Antibody Fv variants against a RecG C-terminal domain-containing protein

The starting design is an antibody Fv modelled against a helix end and nearby loops of an ATP-dependent DNA helicase RecG C-terminal domain-containing protein from Pseudomonadota. All structures and binding effects here are computational predictions, not experimental measurements.

Target: MAESHVVSGLIAKRAEMAGLIDHHKKELSRIAGDLAHVDATIKLFAPEINLRTMHVKAHRQRNQFFRPGECQRLVLEDFRAADGAALSSRQIADQLASKKGLGADMTVQMQKNALAVLHRLEKVGMVVPAGRDGQAQTWKLV

Starting design: VH: QVQLVQSGAEVKKPGASVKVSCKAFGYTFNNKRMHWVRQAPGQGLEWVGWIDPDDGRTRYAQKFQGRVTMTRDTSISTAYMELSRLRSDDTAVYYCARLSGLPASGFASWGQGTMVTVSS VL: DIQMTQSPSSVSASVGDRVTIACQASQYSQYGVNWYQQRPGKAPQLLIYAADRLQSGVPSRFSGSGSGTDFTLTINSLQPEDFATYYCQQRLDSVWTFGGGTKLEIK

Modelled complex:
Amino acid sequence: MAESHVVSGLIAKRAEMAGLIDHHKKELSRIAGDLAHVDATIKLFAPEINLRTMHVKAHRQRNQFFRPGECQRLVLEDFRAADGAALSSRQIADQLASKKGLGADMTVQMQKNALAVLHRLEKVGMVVPAGRDGQAQTWKLV
Amino acid sequence: QVQLVQSGAEVKKPGASVKVSCKAFGYTFNNKRMHWVRQAPGQGLEWVGWIDPDDGRTRYAQKFQGRVTMTRDTSISTAYMELSRLRSDDTAVYYCARLSGLPASGFASWGQGTMVTVSS
Amino acid sequence: DIQMTQSPSSVSASVGDRVTIACQASQYSQYGVNWYQQRPGKAPQLLIYAADRLQSGVPSRFSGSGSGTDFTLTINSLQPEDFATYYCQQRLDSVWTFGGGTKLEIK
Repeated sequence: MAESHVVSGLIAKRAEMAGLIDHHKKELSRIAGDLAHVDATIKLFAPEINLRTMHVKAHRQRNQFFRPGECQRLVLEDFRAADGAALSSRQIADQLASKKGLGADMTVQMQKNALAVLHRLEKVGMVVPAGRDGQAQTWKLV
Repeated sequence: QVQLVQSGAEVKKPGASVKVSCKAFGYTFNNKRMHWVRQAPGQGLEWVGWIDPDDGRTRYAQKFQGRVTMTRDTSISTAYMELSRLRSDDTAVYYCARLSGLPASGFASWGQGTMVTVSS
Repeated sequence: DIQMTQSPSSVSASVGDRVTIACQASQYSQYGVNWYQQRPGKAPQLLIYAADRLQSGVPSRFSGSGSGTDFTLTINSLQPEDFATYYCQQRLDSVWTFGGGTKLEIK
């Protein structure tokens, strides 16, 4: 029964991931339908507009990599895994990318996420600055 | 270059104490815990404990509780391990070791070892 | 404290062989296992950390695998310099534990 903890945890994660995929498929269908209605309305009021050449605004997704609270949890886990060592935002970003299965090209975005969490944790007194490693500021868990 | 340099070999009688030093180079001493690991001749590795140089907190393996004291002097980047009431089965090489600093890492840096011989 | 069981305690093998060493922990730890090589008269050297991550400078013939409480070190083409003793190590709650070691001897 002890091994069933690991297996039941993996089964639960699989169910979560499959549900997320289904959710995104439904959202795509809903947004596509909404866009079709917007296009029809545009044609009603301004039939001369060419919808094929209209600008598409880039979608900005601030939290596309993390569920609510997940990034902070992962950063705190990095400090616990470091067992009392000070960490830079780059070191945390590399760990975040690794844990989310992201490539090195996402390191800049992960560093932004890490810095936001580090500043929040510093403000509430959960981490403190621990000097520099070269030019990089480090923090450690209180 | 991280380097850990330990004090020289010691010969002690049963009942005595020994204090081994480990001087650290190449990193901020206060920012990483120092671990101690020992190895009796022909035997395996045995974790003794750690000290956090920043605040002096320690954690010891249950086997050594009450006999080991770890201290440090941050002004000279040096950690110490003192083992008291020595027995012949405390004869071992004592290593200091440090994690790499990456999360979930292992002991990437080791001192050269200090042989402590306990004999009557 | 975690207890770590390594098996086998010794193994004889020839250059070129594939060798597998097992390590079982008494409790789950989320940090995986570290593997060390120790040649006679030398300090241990870190080979693998976090179960499957190769330490810088370690040849790729070494690999680690496993999860939960069961972990494996594999050497895929044994070289003369690989005859040494190998240790696994785990941590839980800031306490660290080594396995009993596996001595790899030349046949």

Numbering runs sequentially along each chain. Target Asp83 forms salt bridges with heavy-chain Arg33 and light-chain Arg91, and hydrogen bonds with light-chain Ser94 and Trp96. CDR-H3 lies against the target helix around Ala81, while CDR-H1 reaches target Ala86 and Ala130, and heavy-chain Asp54 pairs with target Lys140. Each trial mutates the best design so far, called the reference, and is compared with it.

Trial 1. Heavy-chain Lys32His in CDR-H1 is paired with light-chain Gln30Lys in CDR-L1. Lys32 only grazes target Ala85, and Gln30 has no lasting target contact. Predicted binding is improved, and this variant becomes the reference. The new residues are just as peripheral, so contacts neither explain the gain nor show which mutation supplies it.

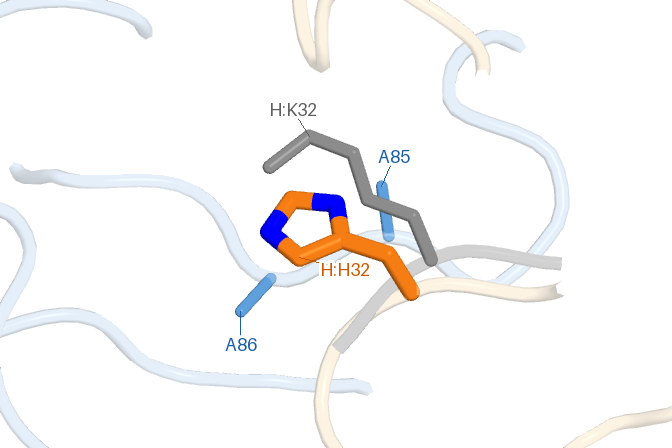
Heavy-chain Lys32His near target Ala85 and Ala86, with the old side chain gray, the new one orange and target residues blue. These views use one predicted model apiece and draw its polar contacts as dashes; only those that persist from model to model count as bonds in the text.

Trial 2. Heavy-chain Asn30Asp in CDR-H1 accompanies light-chain Arg53Tyr in CDR-L2. The Asn30 backbone hydrogen-bonds to target Lys140, while Arg53 has no regular target partner. By the model, the variant is far less likely to bind. It cannot be placed reliably on the target, and either mutation could be responsible.

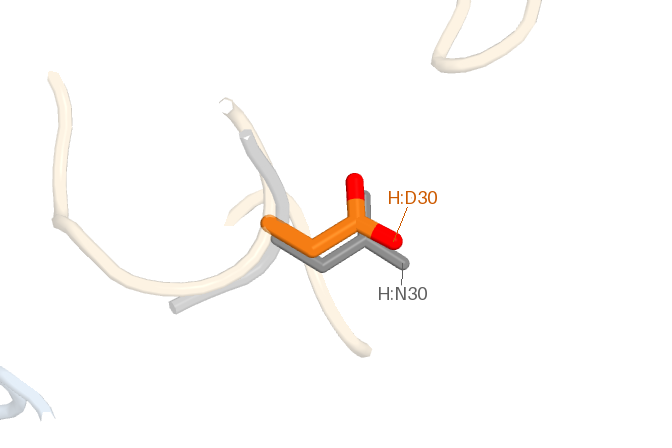
Heavy-chain Asn30Asp, with no target residue close enough to draw.

Trial 3. The mutations are heavy-chain Leu99Phe in CDR-H3 and light-chain Arg91Lys in CDR-L3. Leu99 brushes target Ala82 and Asp83. Besides its salt bridge, Arg91 hydrogen-bonds to the target backbone at Arg80 and Ala81. The pair is predicted to weaken binding greatly, and no dependable structure emerges. Lysine keeps the charge but may not reproduce arginine's spread of hydrogen bonds, although the bulkier phenylalanine could also contribute.

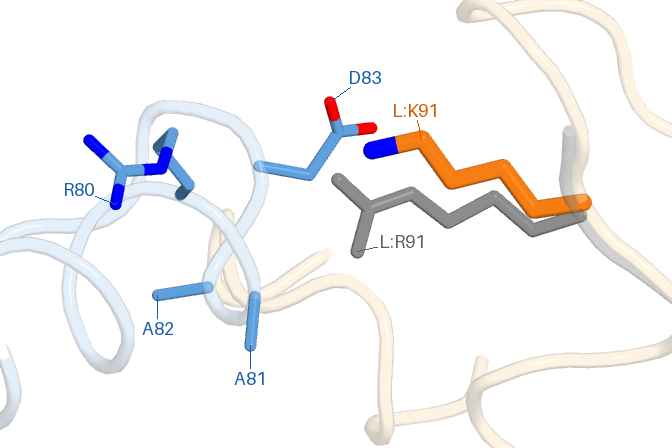
Light-chain Arg91Lys, laid onto the reference pose beside target Arg80 to Asp83.

Trial 4. Heavy-chain Asn31Arg replaces a CDR-H1 residue that rests on target Ala86 and hydrogen-bonds to the target backbone there and at Ala130. Predicted binding is reduced. Arginine bonds to the backbone of target Ala130 and Arg132 but loses Ala86, suggesting that a long side chain fits poorly between these loops.

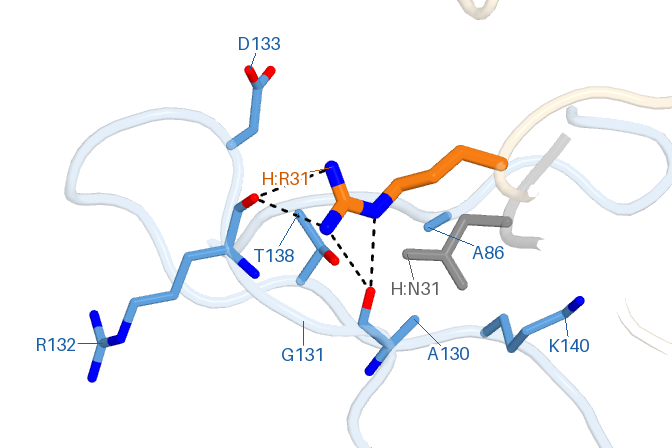
Heavy-chain Asn31Arg among target residues including Ala86, Ala130 and Arg132.

Trial 5. Heavy-chain Ala104Ile enlarges a CDR-H3 residue that shares a backbone hydrogen bond with target Ala81. This is predicted to destabilize the complex. Isoleucine packs against Ala81 without that bond, and heavy-chain Pro103 loses its own Ala81 packing. Although the loop gains hydrogen bonds to target Gln91 and Ala82, the extra bulk seems unfavorable.

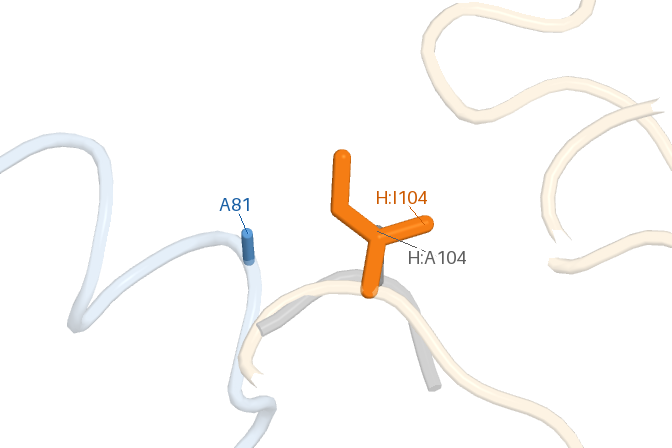
Heavy-chain Ala104Ile beside target Ala81.

Trial 6. Light-chain Arg91Ser changes only the arginine that links target Asp83 with the backbone of target Arg80 and Ala81. Predicted binding is sharply reduced. The model finds no convincing placement, probably because a short, neutral serine can neither pair with the carboxylate's charge nor reach the helix end.

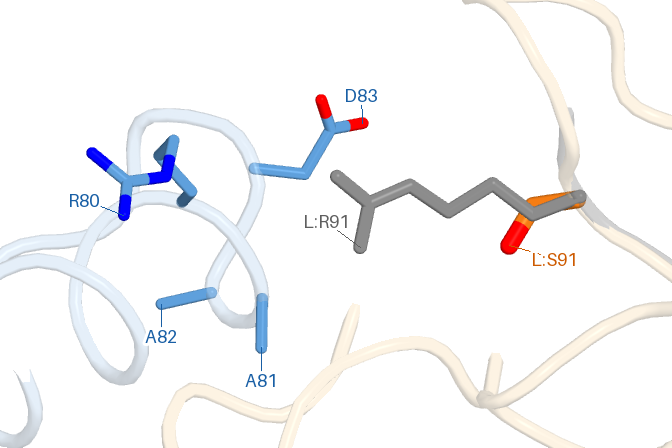
Light-chain Arg91Ser, superimposed on the reference pose near target Arg80, Ala81 and Asp83.

Trial 7. Heavy-chain Pro103Asp alters a CDR-H3 residue nestled against target Asp78, Ala81, Leu87 and Gln95. The mutation is predicted to destabilize the complex severely, and its geometry is left uncertain. A carboxylate is plausibly costly beside acidic Asp78 and nonpolar Leu87, and the loop may also miss proline's rigidity.

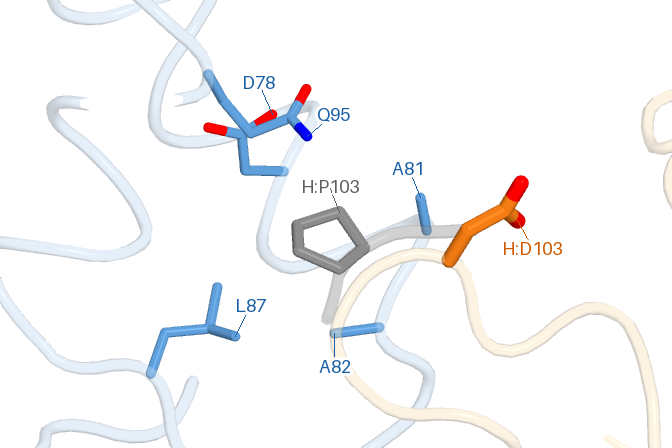
Heavy-chain Pro103Asp with target Asp78, Ala81, Leu87 and Gln95.

Trial 8. Heavy-chain Phe107Leu shrinks a CDR-H3 residue with no persistent target contact. The model rates this variant less likely to bind. Leucine also stays off the target, but light-chain Trp96 loses its packing against target Asp83. Phenylalanine may therefore support the binding site from within the antibody.

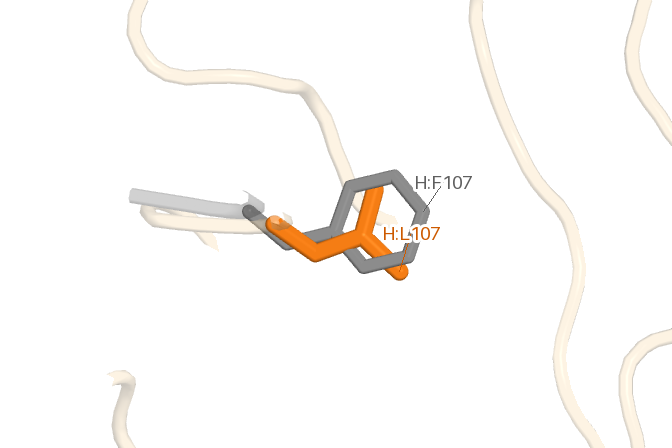
Heavy-chain Phe107Leu, with the target too distant to be drawn.

Trial 9. Heavy-chain Asn30Thr changes the CDR-H1 residue whose backbone bonds to target Lys140. It is predicted to strengthen binding greatly, and the variant becomes the reference. The Lys140 bond persists, heavy-chain Thr28 and Asn31 now lie against target Gly131, and Asn31 shifts a hydrogen bond from the backbone of target Ala130 to that of Gly131. Threonine probably helps indirectly, by seating its neighbors better.

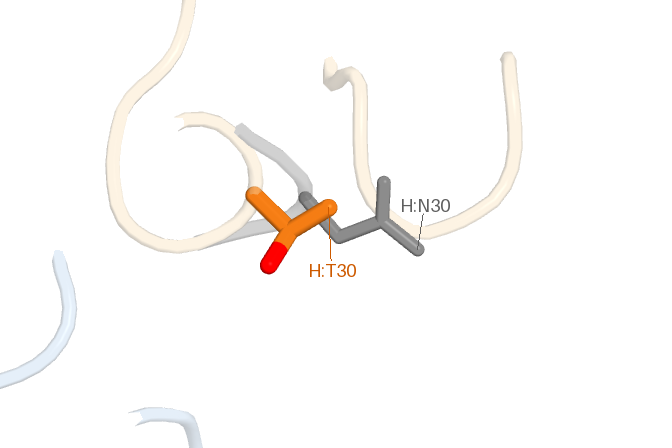
Heavy-chain Asn30Thr, with no target residue near enough to appear.

Trial 10. Heavy-chain Asn31Phe replaces an asparagine that now hydrogen-bonds to target Ala86, Gly131 and Thr138. Predicted binding is reduced. Phenylalanine keeps the Ala86 backbone bond and adds packing on target Arg132, Asp133 and Thr138, but the other two bonds disappear, as do the contacts of heavy-chain Thr28. As with arginine, extra reach seems a poor substitute for a compact polar fit.

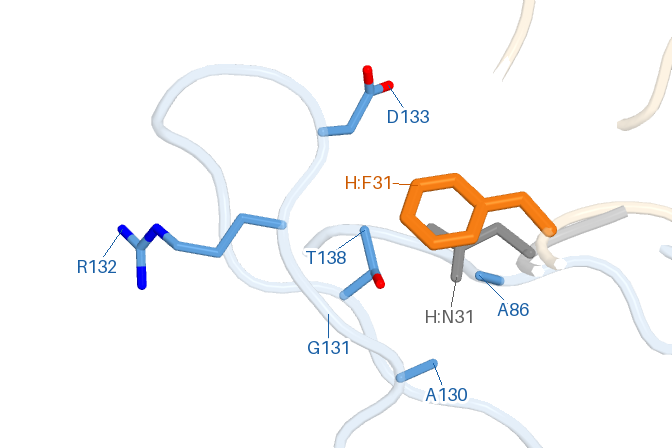
Heavy-chain Asn31Phe with target Ala86, Ala130 to Asp133, and Thr138.

Trial 11. Heavy-chain Ala104Leu revisits the alanine bonded through its backbone to target Ala81. The change is predicted to weaken binding. Leucine keeps the bond and adds packing on Ala81, so the contacts do not explain the loss. Taken with isoleucine, it suggests a preference for a small residue.

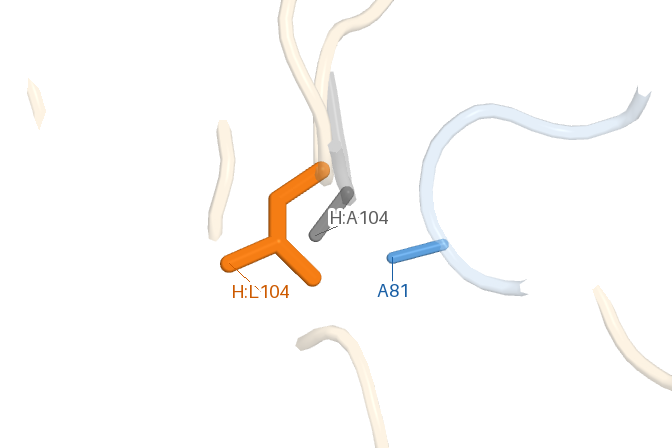
Heavy-chain Ala104Leu next to target Ala81.

Trial 12. Light-chain Trp96His changes a CDR-L3 ring that both packs against and hydrogen-bonds to target Asp83. Predicted binding is essentially unchanged, so the reference stays. Histidine retains just the hydrogen bond, heavy-chain Leu99 takes up packing on Asp83, and heavy-chain Pro103 withdraws from target Asp78, Ala81 and Leu87. A smaller hydrogen-bonding ring appears sufficient.

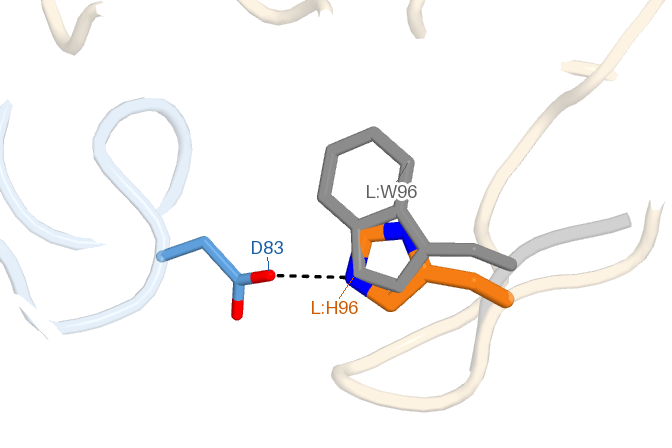
Light-chain Trp96His beside target Asp83.

Trial 13. Light-chain Trp96Tyr replaces the same partner of target Asp83. This is predicted to stabilize the complex, and the variant becomes the reference. Tyrosine also keeps just the hydrogen bond, and heavy-chain Pro103 loses the same contacts, but now heavy-chain Leu102 settles onto target Asp78 and Leu87. That replacement packing may account for the advantage over histidine.

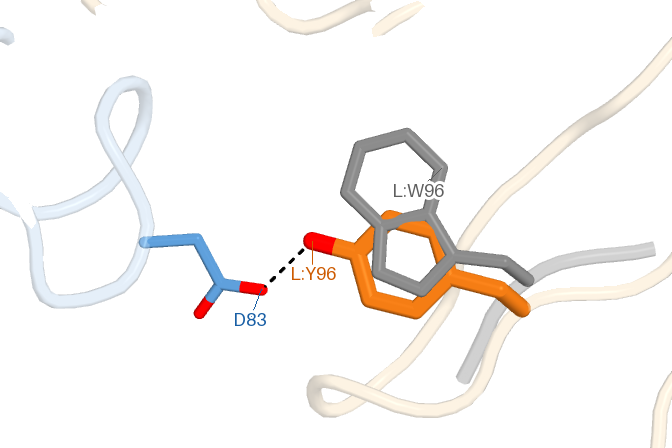
Light-chain Trp96Tyr beside target Asp83.

Trial 14. Heavy-chain Arg33Asn changes the CDR-H1 residue that lies against target Asp83 and Gly84, engaging both the charge and the backbone of Asp83. The variant is much less likely to bind, by the model, and has no trustworthy bound arrangement. Asparagine presumably lacks the length and charge for this role.

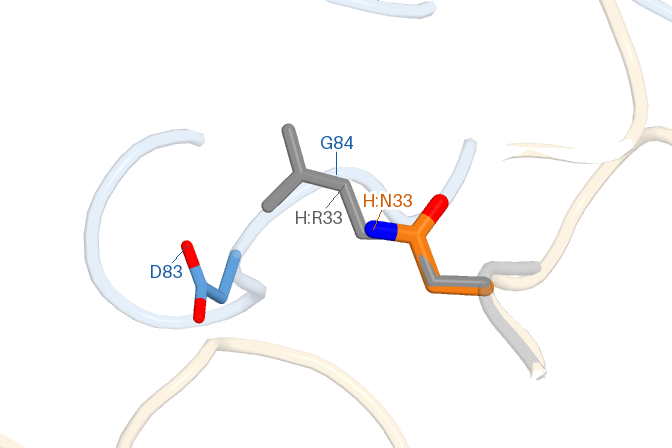
Heavy-chain Arg33Asn, overlaid on the reference pose with target Asp83 and Gly84.

Trial 15. Heavy-chain Thr30Glu and Pro103His alter residues that, in this reference, only skim target Lys140 and Gln95, respectively. Predicted binding is greatly reduced. Glutamate remains marginal to Lys140, while histidine packs against and hydrogen-bonds to Gln95. Heavy-chain Leu102 loses target Asp78, and light-chain Lys30 moves away from the like-charged target Arg80. Either heavy-chain loop may be disturbed, but the contacts do not account for so large a loss.

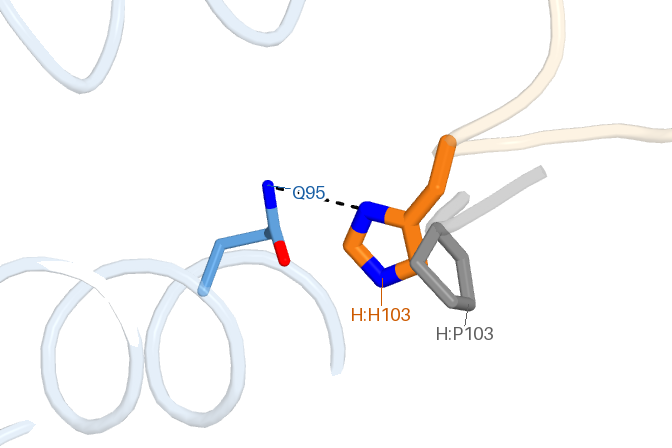
Heavy-chain Pro103His near target Gln95.

Trial 16. Heavy-chain Ser105Val in CDR-H3 comes with light-chain Ser94Ile in CDR-L3. The serines hydrogen-bond to the backbone of target Ala81 and to target Asp83, respectively. Together the mutations are predicted to weaken binding. Valine packs against Ala81 and isoleucine hardly meets Asp83. Losing the two hydroxyl bonds is the likely cause, though their shares cannot be separated.

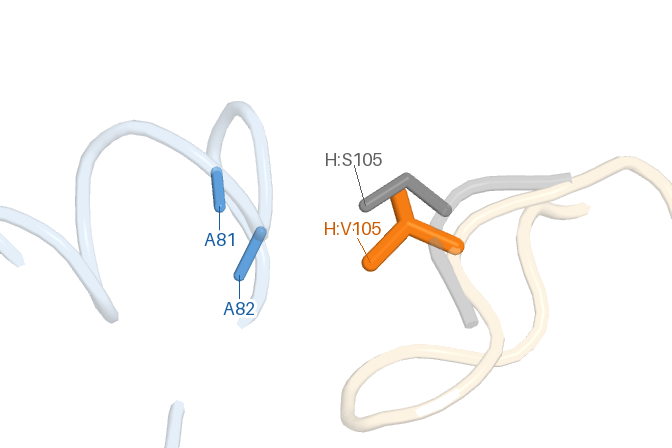
Heavy-chain Ser105Val with target Ala81 and Ala82.

The best design is the reference from trial 13, carrying heavy-chain Asn30Thr and Lys32His with light-chain Gln30Lys and Trp96Tyr. Its predicted binding is greatly improved over the start, and its interface is modelled with confidence.

Final design: VH: QVQLVQSGAEVKKPGASVKVSCKAFGYTFTNHRMHWVRQAPGQGLEWVGWIDPDDGRTRYAQKFQGRVTMTRDTSISTAYMELSRLRSDDTAVYYCARLSGLPASGFASWGQGTMVTVSS VL: DIQMTQSPSSVSASVGDRVTIACQASQYSKYGVNWYQQRPGKAPQLLIYAADRLQSGVPSRFSGSGSGTDFTLTINSLQPEDFATYYCQQRLDSVYTFGGGTKLEIK

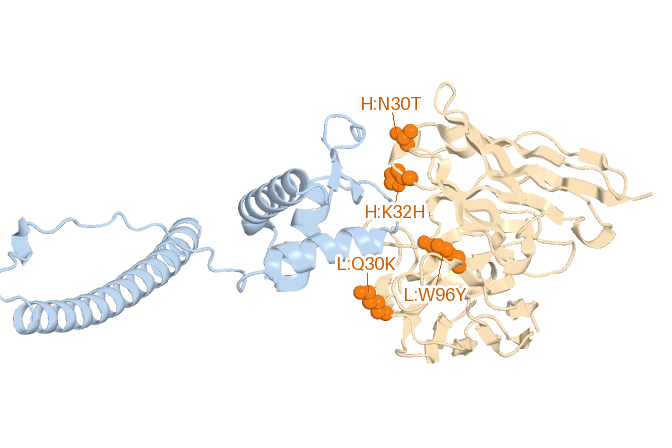
The whole final complex, with the target pale blue, the binder pale orange and side chains that differ from the start as orange spheres.

The predictions favor a binder that surrounds target Asp83 and the adjacent helix end with positive charge and hydrogen-bond donors. That means arginines at heavy-chain 33 and light-chain 91, a hydrogen-bonding ring at light-chain 96 (tyrosine is the best tried), and probably serines at light-chain 94 and heavy-chain 105. Heavy-chain Thr30 and a compact, polar Asn31 suit the target loops around Ala86 and Gly131. Heavy-chain Asp52 and Asp54 pair with target Lys140, while heavy-chain Leu102 covers target Leu87.

In CDR-H3, the model prefers to keep Pro103, a small Ala104 and an aromatic Phe107. It disfavors replacing either arginine, adding bulk at heavy-chain 31 or 104, placing an acid near target Asp78, and trading the serines' hydrogen bonds for nonpolar contact.